A phenylalanine on one of the target's helices is the landmark of this site. It lies in a hydrophobic patch beside a partly polar helix face, with a short strand and loop nearby. The target is a RelE/ParE family toxin from a type II toxin-antitoxin system of Opitutaceae, and the binder is a 119-residue nanobody. Every structure and outcome here was computed, and no affinity was measured.

Target sequence: MTGKPVVALAIVSEDVQNAYDYFSARLPEGGDRFLDRYFETTDRIAINPWSYPVKFDDYHRALIPRSDFAIYYFQEKTRSVVVAVIHARRNPRLILNLARGRR

Starting nanobody: QVQLVESGGGLVQPGGSLRLSCAASGFLLVLFEMYWVRQAPGKGPEWLSHMEIHGNSAKYTDSVKGRFTISRDNAKNTLYLQMNSLKPDDTAVYYCVAKADFDPGIEYWGQGTQVTVSS

Co-folded model of the target and the binder:
């Protein structure tokens, strides 16, 4: 019930970089605005990791507002671990396989 | 292809200023715990300053507090160390270091840039 820190697997930096580049190519300051929303979402996960539903296995999905990207994470006893940041409309089976492969 | 490249070092007189830069490639700096570390000849590393993931909070060791300022430019993916009121004791190789938050044992180091403070 109480909040936990959020950490991200090292490979998630590539996911966030990809989204950043996508928005930067389409909108003025788009990448920076995406990062703001990404961090707002991880802050909410840190406050209450149960704010977002479990979608498969023990992976939660938190949609990043106004972006079509989602944060996938699982909980440990003392922290939440971001495993992927990817487009929310991707095939769920591919997302699950990706998450399992990273863990 | 994570790479950190420091620059801006050189020879400066006591009381002078330098600005060090650390350009990152292969990752977004804002996603890592970032540090400036220096090592003087014959001494162990001294962890000078820390910029936290996400926030703009900065922390400093006592020896540089008030004289050095860490900052980050997200658009350029570059970390800076503004060094003012330099003293001969500040002579060292200065390194930029990135640490992963999920496993703090994972560290990425730049090659370092030499700062020499001498009359």

Numbering runs sequentially along each chain, with no antibody scheme. At the start, the binder's CDR1 lay along the target's helices, His54 of CDR2 met the target's Phe39, and CDR3 reached the target's Val7, Ala8, Leu9 and Arg79. Each mutant was compared with the parent, meaning the best design up to that point.

## Mutant 1: Asp101 to Ser

Asp101 to Ser yielded a looser predicted binder. In the parent, this CDR3 aspartate rested against the target's Val7 and hydrogen-bonded to the backbone of Ala8. The mutant could not be placed reliably, but a plausible reading is that serine was too short to replace that anchor. Asp101 stayed.

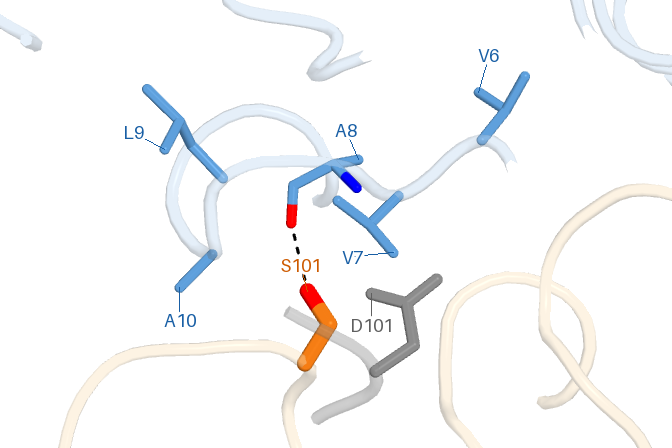
Asp101 to Ser near Val7, Ala8 and Leu9, with the old side chain gray, the new one orange and the target's residues blue. Dashes in these pictures mark polar contacts in a single prediction; the description keeps to bonds found in a majority of the models.

## Mutant 2: Leu28 to Lys

Leu28 to Lys greatly improved predicted binding. The CDR1 leucine had touched the target's Val16, Gln17 and Tyr20, whereas lysine lay along Ser13, Glu14 and Gln17, and the pose shifted. The binder's Val30 left Phe39 and gained Ser13 and Val16, while its Leu31 gained Val12. A long chain with a polar tip probably suited this polar stretch and let its neighbours settle in. This became the parent.

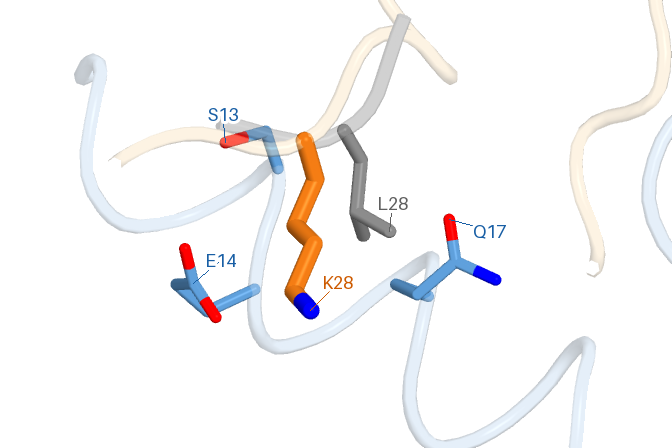
Leu28 to Lys beside the target's Ser13, Glu14 and Gln17, with the old binder laid onto the new pose.

## Mutant 3: His54 to Asn

With His54 to Asn swapped in, the binder ended up much weaker in the prediction. The parent's histidine touched the target's Phe39 and Asp43 and hydrogen-bonded to the latter. No dependable pose emerged for the mutant. Asparagine can also donate a hydrogen bond, so the ring's reach and flat surface may have been what was missing. His54 was kept.

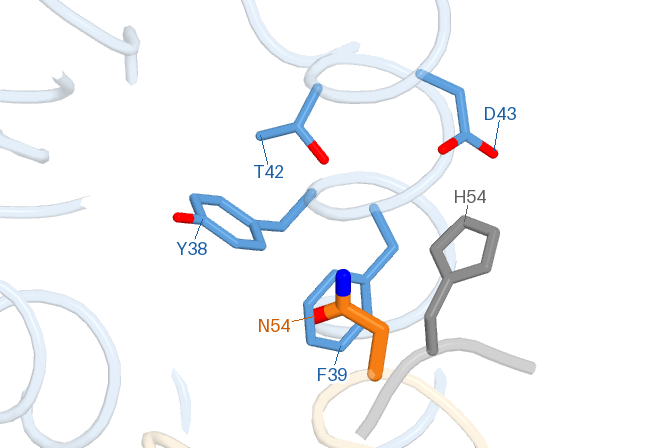
His54 to Asn near the target's Phe39 and Asp43, with the mutant laid onto the parent's pose.

## Mutant 4: Leu31 to Val

Next to the parent, the Leu31 to Val mutant was predicted to bind far worse. Leu31 of CDR1 nestled among the target's Val12, Ser13, Val16, Tyr38 and Phe39, bridging the helices. The mutant's placement was uncertain, but valine is shorter and branches next to the backbone, so it likely left this hollow underfilled. Leucine stayed.

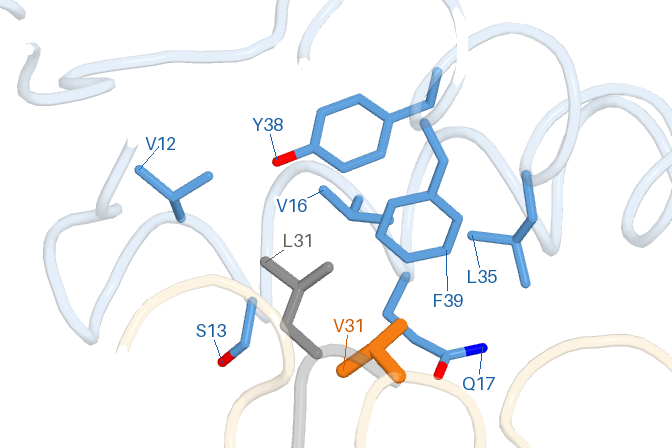
Leu31 to Val among the target's Val12, Ser13, Val16, Tyr38 and Phe39.

## Mutant 5: Ile53 to Val, Ala58 to Thr, Phe102 to Tyr

Ile53 to Val, Ala58 to Thr and Phe102 to Tyr together gave a tighter predicted binder. In CDR2, Val53 touched the target's Phe39 just as isoleucine had, and position 58 made no consistent contact either way. In CDR3, Phe102 had met the target's Ala8 and Leu9; Tyr102 met Val7 and Leu9 and hydrogen-bonded through its backbone to Arg79. The contacts changed most there, but no single edit can take the credit. All three were carried forward.

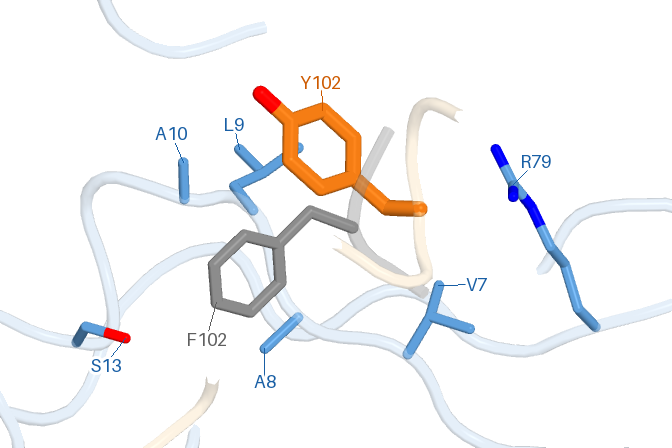
Phe102 to Tyr near the target's Val7, Ala8, Leu9 and Arg79.

## Mutant 6: Val53 to Thr

Val53 to Thr weakened modelled binding. Valine had sat against the target's Phe39, while threonine only grazed it, and the binder's His54 lost its packing against Asp43. Threonine has nearly valine's shape but trades a methyl for a hydroxyl, probably a poor exchange beside an aromatic ring. Val53 stayed.

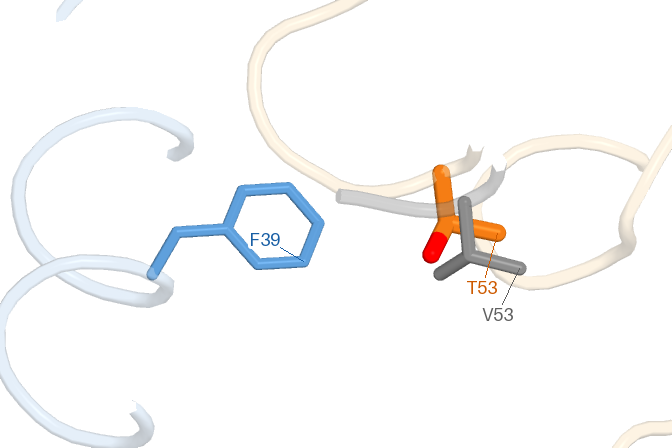
Val53 to Thr beside the target's Phe39.

## Mutant 7: Phe27 to Tyr, Val30 to Tyr, Leu31 to Phe

Swapping in Phe27 to Tyr, Val30 to Tyr and Leu31 to Phe left a much weaker predicted binder. In the parent's CDR1, Phe27 only brushed the target's Glu14, Val30 contacted Ser13, Val16 and Leu35, and Leu31 filled the hollow between the helices. The mutant found no trustworthy pose. Rings at 30 and 31 may have crowded the interface, though the edits were not tested separately. None was kept.

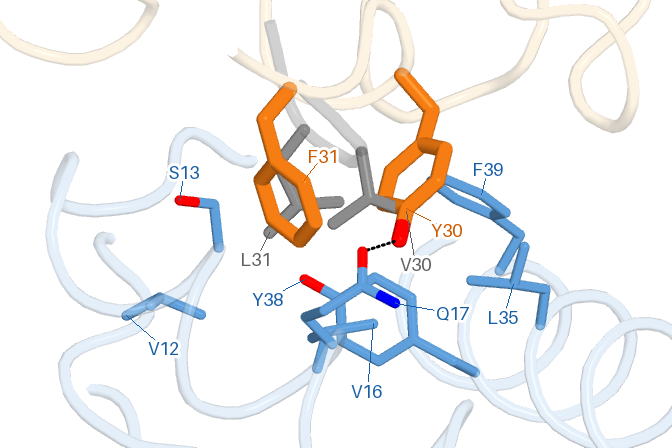
Val30 to Tyr and Leu31 to Phe near the target's Ser13, Val16, Leu35 and Phe39.

## Mutant 8: Gly55 to Phe

The Gly55 to Phe mutant was predicted to bind about as well as the parent. This CDR2 glycine had no regular partner, and the new ring merely skimmed the target's Asp43, which offers a hydrophobic group little. The binder's His54 again lost its packing against Asp43, so that loss alone may not explain the Thr53 result. The parent was unchanged.

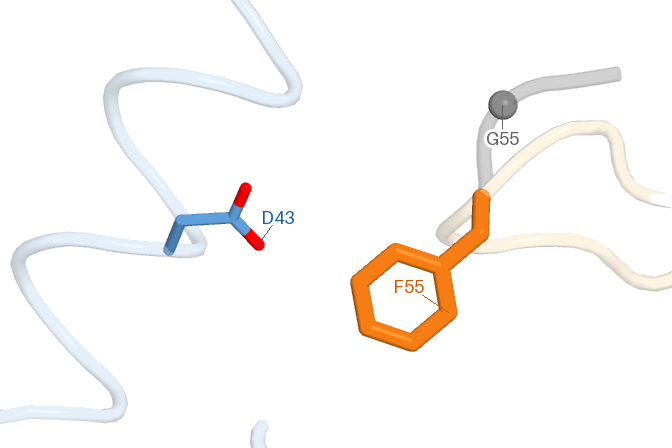
Gly55 to Phe near the target's Asp43.

## Mutant 9: Phe27 to Leu, Lys28 to Asn, Val30 to Thr

Phe27 to Leu, Lys28 to Asn and Val30 to Thr produced a far looser binder in the model. The parent's Phe27 was marginal, but Lys28 ran along the target's Ser13, Glu14 and Gln17, and Val30 reached Val16 and Leu35. The mutant's pose was unresolved. Shortening position 28 or putting a hydroxyl at hydrophobic position 30 could each have hurt, and the blame cannot be divided. All three edits were dropped.

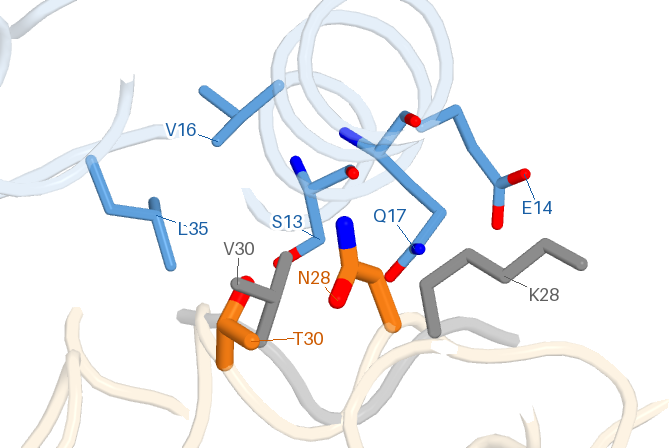
Lys28 to Asn and Val30 to Thr near the target's Ser13, Glu14, Val16, Gln17 and Leu35, with the mutant laid onto the parent's pose.

## Mutant 10: Tyr102 to Trp

Tyr102 to Trp sharply weakened predicted binding. Tyrosine had fitted against the target's Val7 and Leu9, with its backbone bonded to Arg79. The tryptophan mutant had no convincing placement, perhaps because the fused rings were too wide for that spot. Tyr102 stayed.

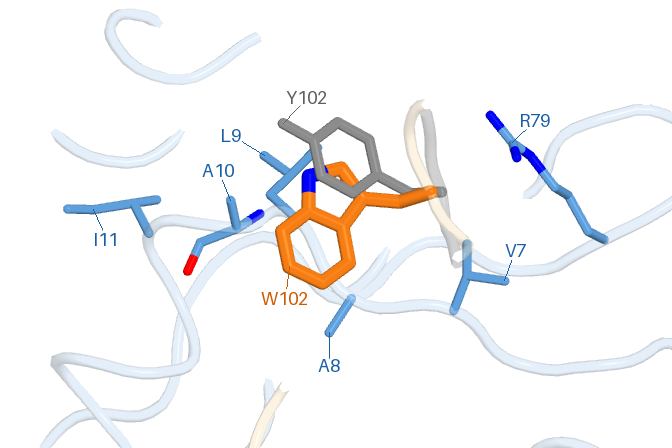
Tyr102 to Trp near the target's Val7, Leu9 and Arg79, with the mutant laid onto the parent's pose.

## Mutant 11: Lys28 to Tyr

With Lys28 to Tyr in place, the binder came out stronger in the prediction. Tyrosine touched the same target residues as lysine, Ser13, Glu14 and Gln17, so the contacts alone don't explain the gain. Its ring may have covered them more broadly while still offering a polar tip. A positive charge near Glu14 was apparently unnecessary. This became the parent.

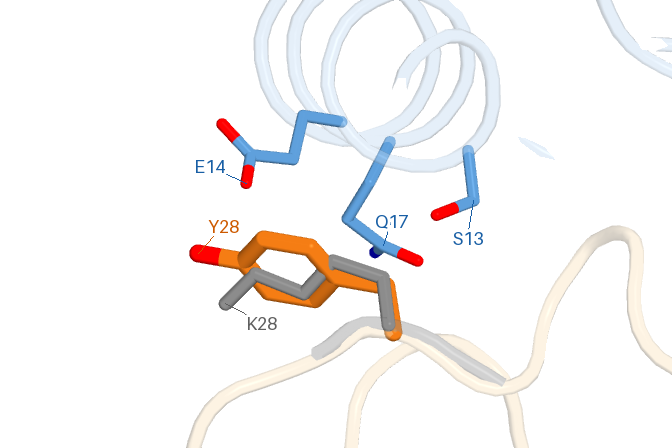
Lys28 to Tyr against the target's Ser13, Glu14 and Gln17.

## Mutant 12: Tyr28 to Leu

Compared with the parent, the Tyr28 to Leu mutant had far worse predicted binding. Leucine gave up the target's Ser13 and Glu14 and sat against Val16 and Gln17. The binder's Val30 returned to Phe39, losing Ser13 and Val16, and its Leu31 lost Val12. This largely reversed the rearrangement seen with lysine, suggesting that leucine's preference for Val16 pulled the loop out of register. Tyr28 stayed.

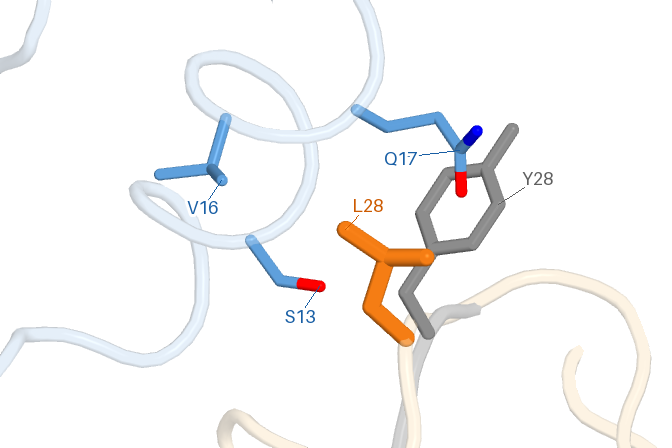
Tyr28 to Leu near the target's Ser13, Val16 and Gln17, with the old binder laid onto the new pose.

## Mutant 13: Val30 to Ile

Val30 to Ile yielded a tighter predicted binder. Isoleucine kept valine's contacts with the target's Ser13, Val16 and Leu35 and extended to Gln17 and Tyr20. The extra carbon probably filled spare room while preserving the branched, hydrophobic shape. Ile30 was carried forward.

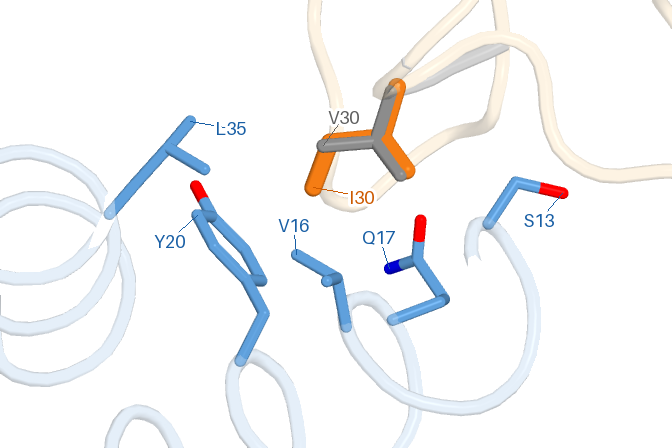
Val30 to Ile among the target's Ser13, Val16, Gln17, Tyr20 and Leu35.

## Mutant 14: Tyr28 to Leu, with Ile30 present

Tyr28 to Leu greatly weakened computed binding on this parent. Tyrosine had lain along the target's Ser13, Glu14 and Gln17, now with a hydrogen bond from its backbone to Ser13. Leucine lost that bond and moved to Val16, Gln17 and Tyr20, while the binder's Ile30 traded Ser13, Val16 and Gln17 for Phe39. Positions 28 and 30 seemed to compete for Val16 whenever 28 was leucine. Tyr28 was retained.

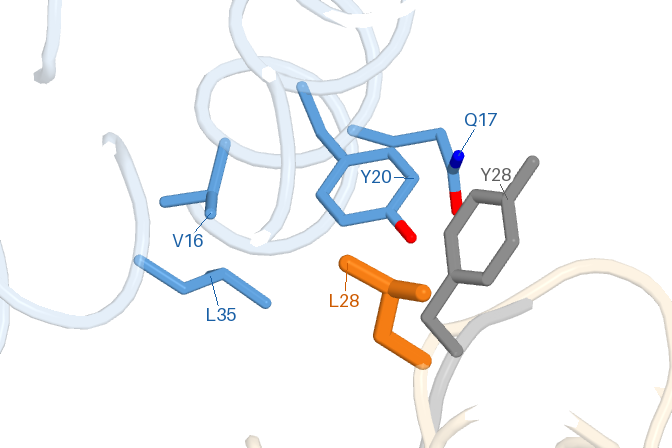
Tyr28 to Leu near the target's Val16, Gln17 and Tyr20, with the old binder laid onto the new pose.

## Mutant 15: Tyr102 to Glu

Swapping in Tyr102 to Glu left predicted binding about level with the parent's. Glutamate kept the contacts with the target's Val7 and Leu9 and the backbone bond to Arg79, but lost tyrosine's packing against Arg79 and Val81. It added a backbone-to-backbone hydrogen bond with Ala8 and a bond to the backbone of Ala10. The new bonds plausibly offset the lost packing. The parent kept Tyr102.

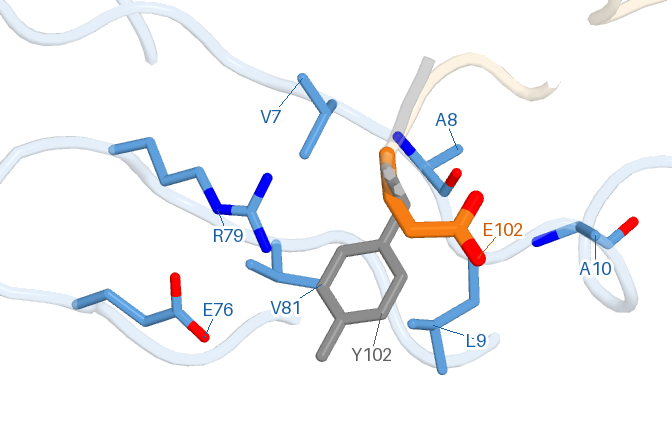
Tyr102 to Glu near the target's Val7, Ala8, Leu9, Ala10, Arg79 and Val81.

## Mutant 16: His54 to Trp

Next to the parent, the His54 to Trp mutant was predicted to bind worse. Tryptophan still touched the target's Phe39 and Asp43 but lost the hydrogen bond to Asp43. Taken with the asparagine result, this suggested that histidine supplied both a ring and a well-placed polar nitrogen. His54 stayed.

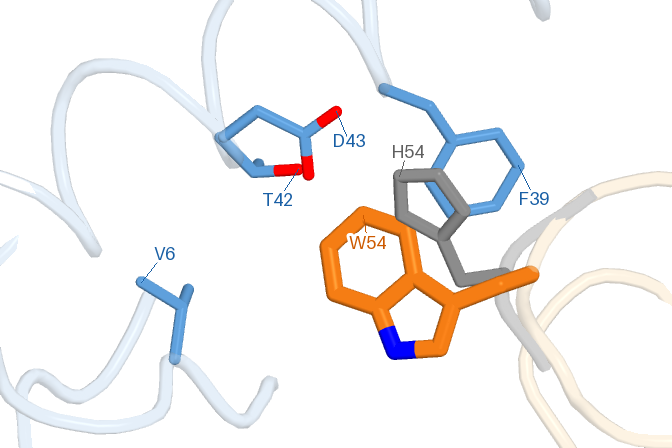
His54 to Trp beside the target's Phe39 and Asp43.

## What this target wants

The best design overall was mutant 13, which differed from the start by Leu28 to Tyr, Val30 to Ile, Ile53 to Val, Ala58 to Thr and Phe102 to Tyr. It was predicted to bind far better than the start, with a confidently modelled interface.

Final nanobody: QVQLVESGGGLVQPGGSLRLSCAASGFYLILFEMYWVRQAPGKGPEWLSHMEVHGNSTKYTDSVKGRFTISRDNAKNTLYLQMNSLKPDDTAVYYCVAKADYDPGIEYWGQGTQVTVSS

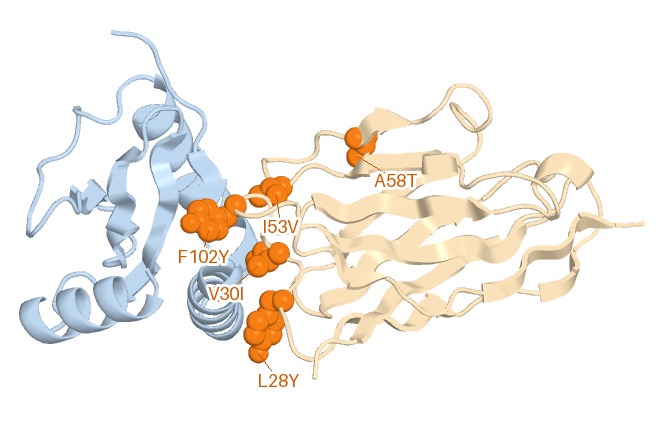
The final complex, with the target pale blue, the binder pale orange and the side chains that differ from the start as orange spheres.

In CDR1, the predictions favored a long side chain with a polar tip at 28, tyrosine ahead of lysine, along the target's Ser13, Glu14 and Gln17. They favored isoleucine at 30 against the target's Val16, Tyr20 and Leu35, and leucine at 31 between the helices. The binder's Phe32 and framework Asn74 also contacted the target but were never varied.

In CDR2, they favored an aliphatic residue at 53 against the target's Phe39, and histidine at 54 to span Phe39 and Asp43. In CDR3, they favored Asp101 bonded to the backbone of the target's Ala8, and either tyrosine's packing or glutamate's hydrogen bonds at 102.

The choices to avoid, going by the predictions, were leucine at 28, valine at 31, threonine at 53, asparagine or tryptophan at 54, serine at 101 and tryptophan at 102. Both triple edits of CDR1 also fared badly, without identifying a single culprit.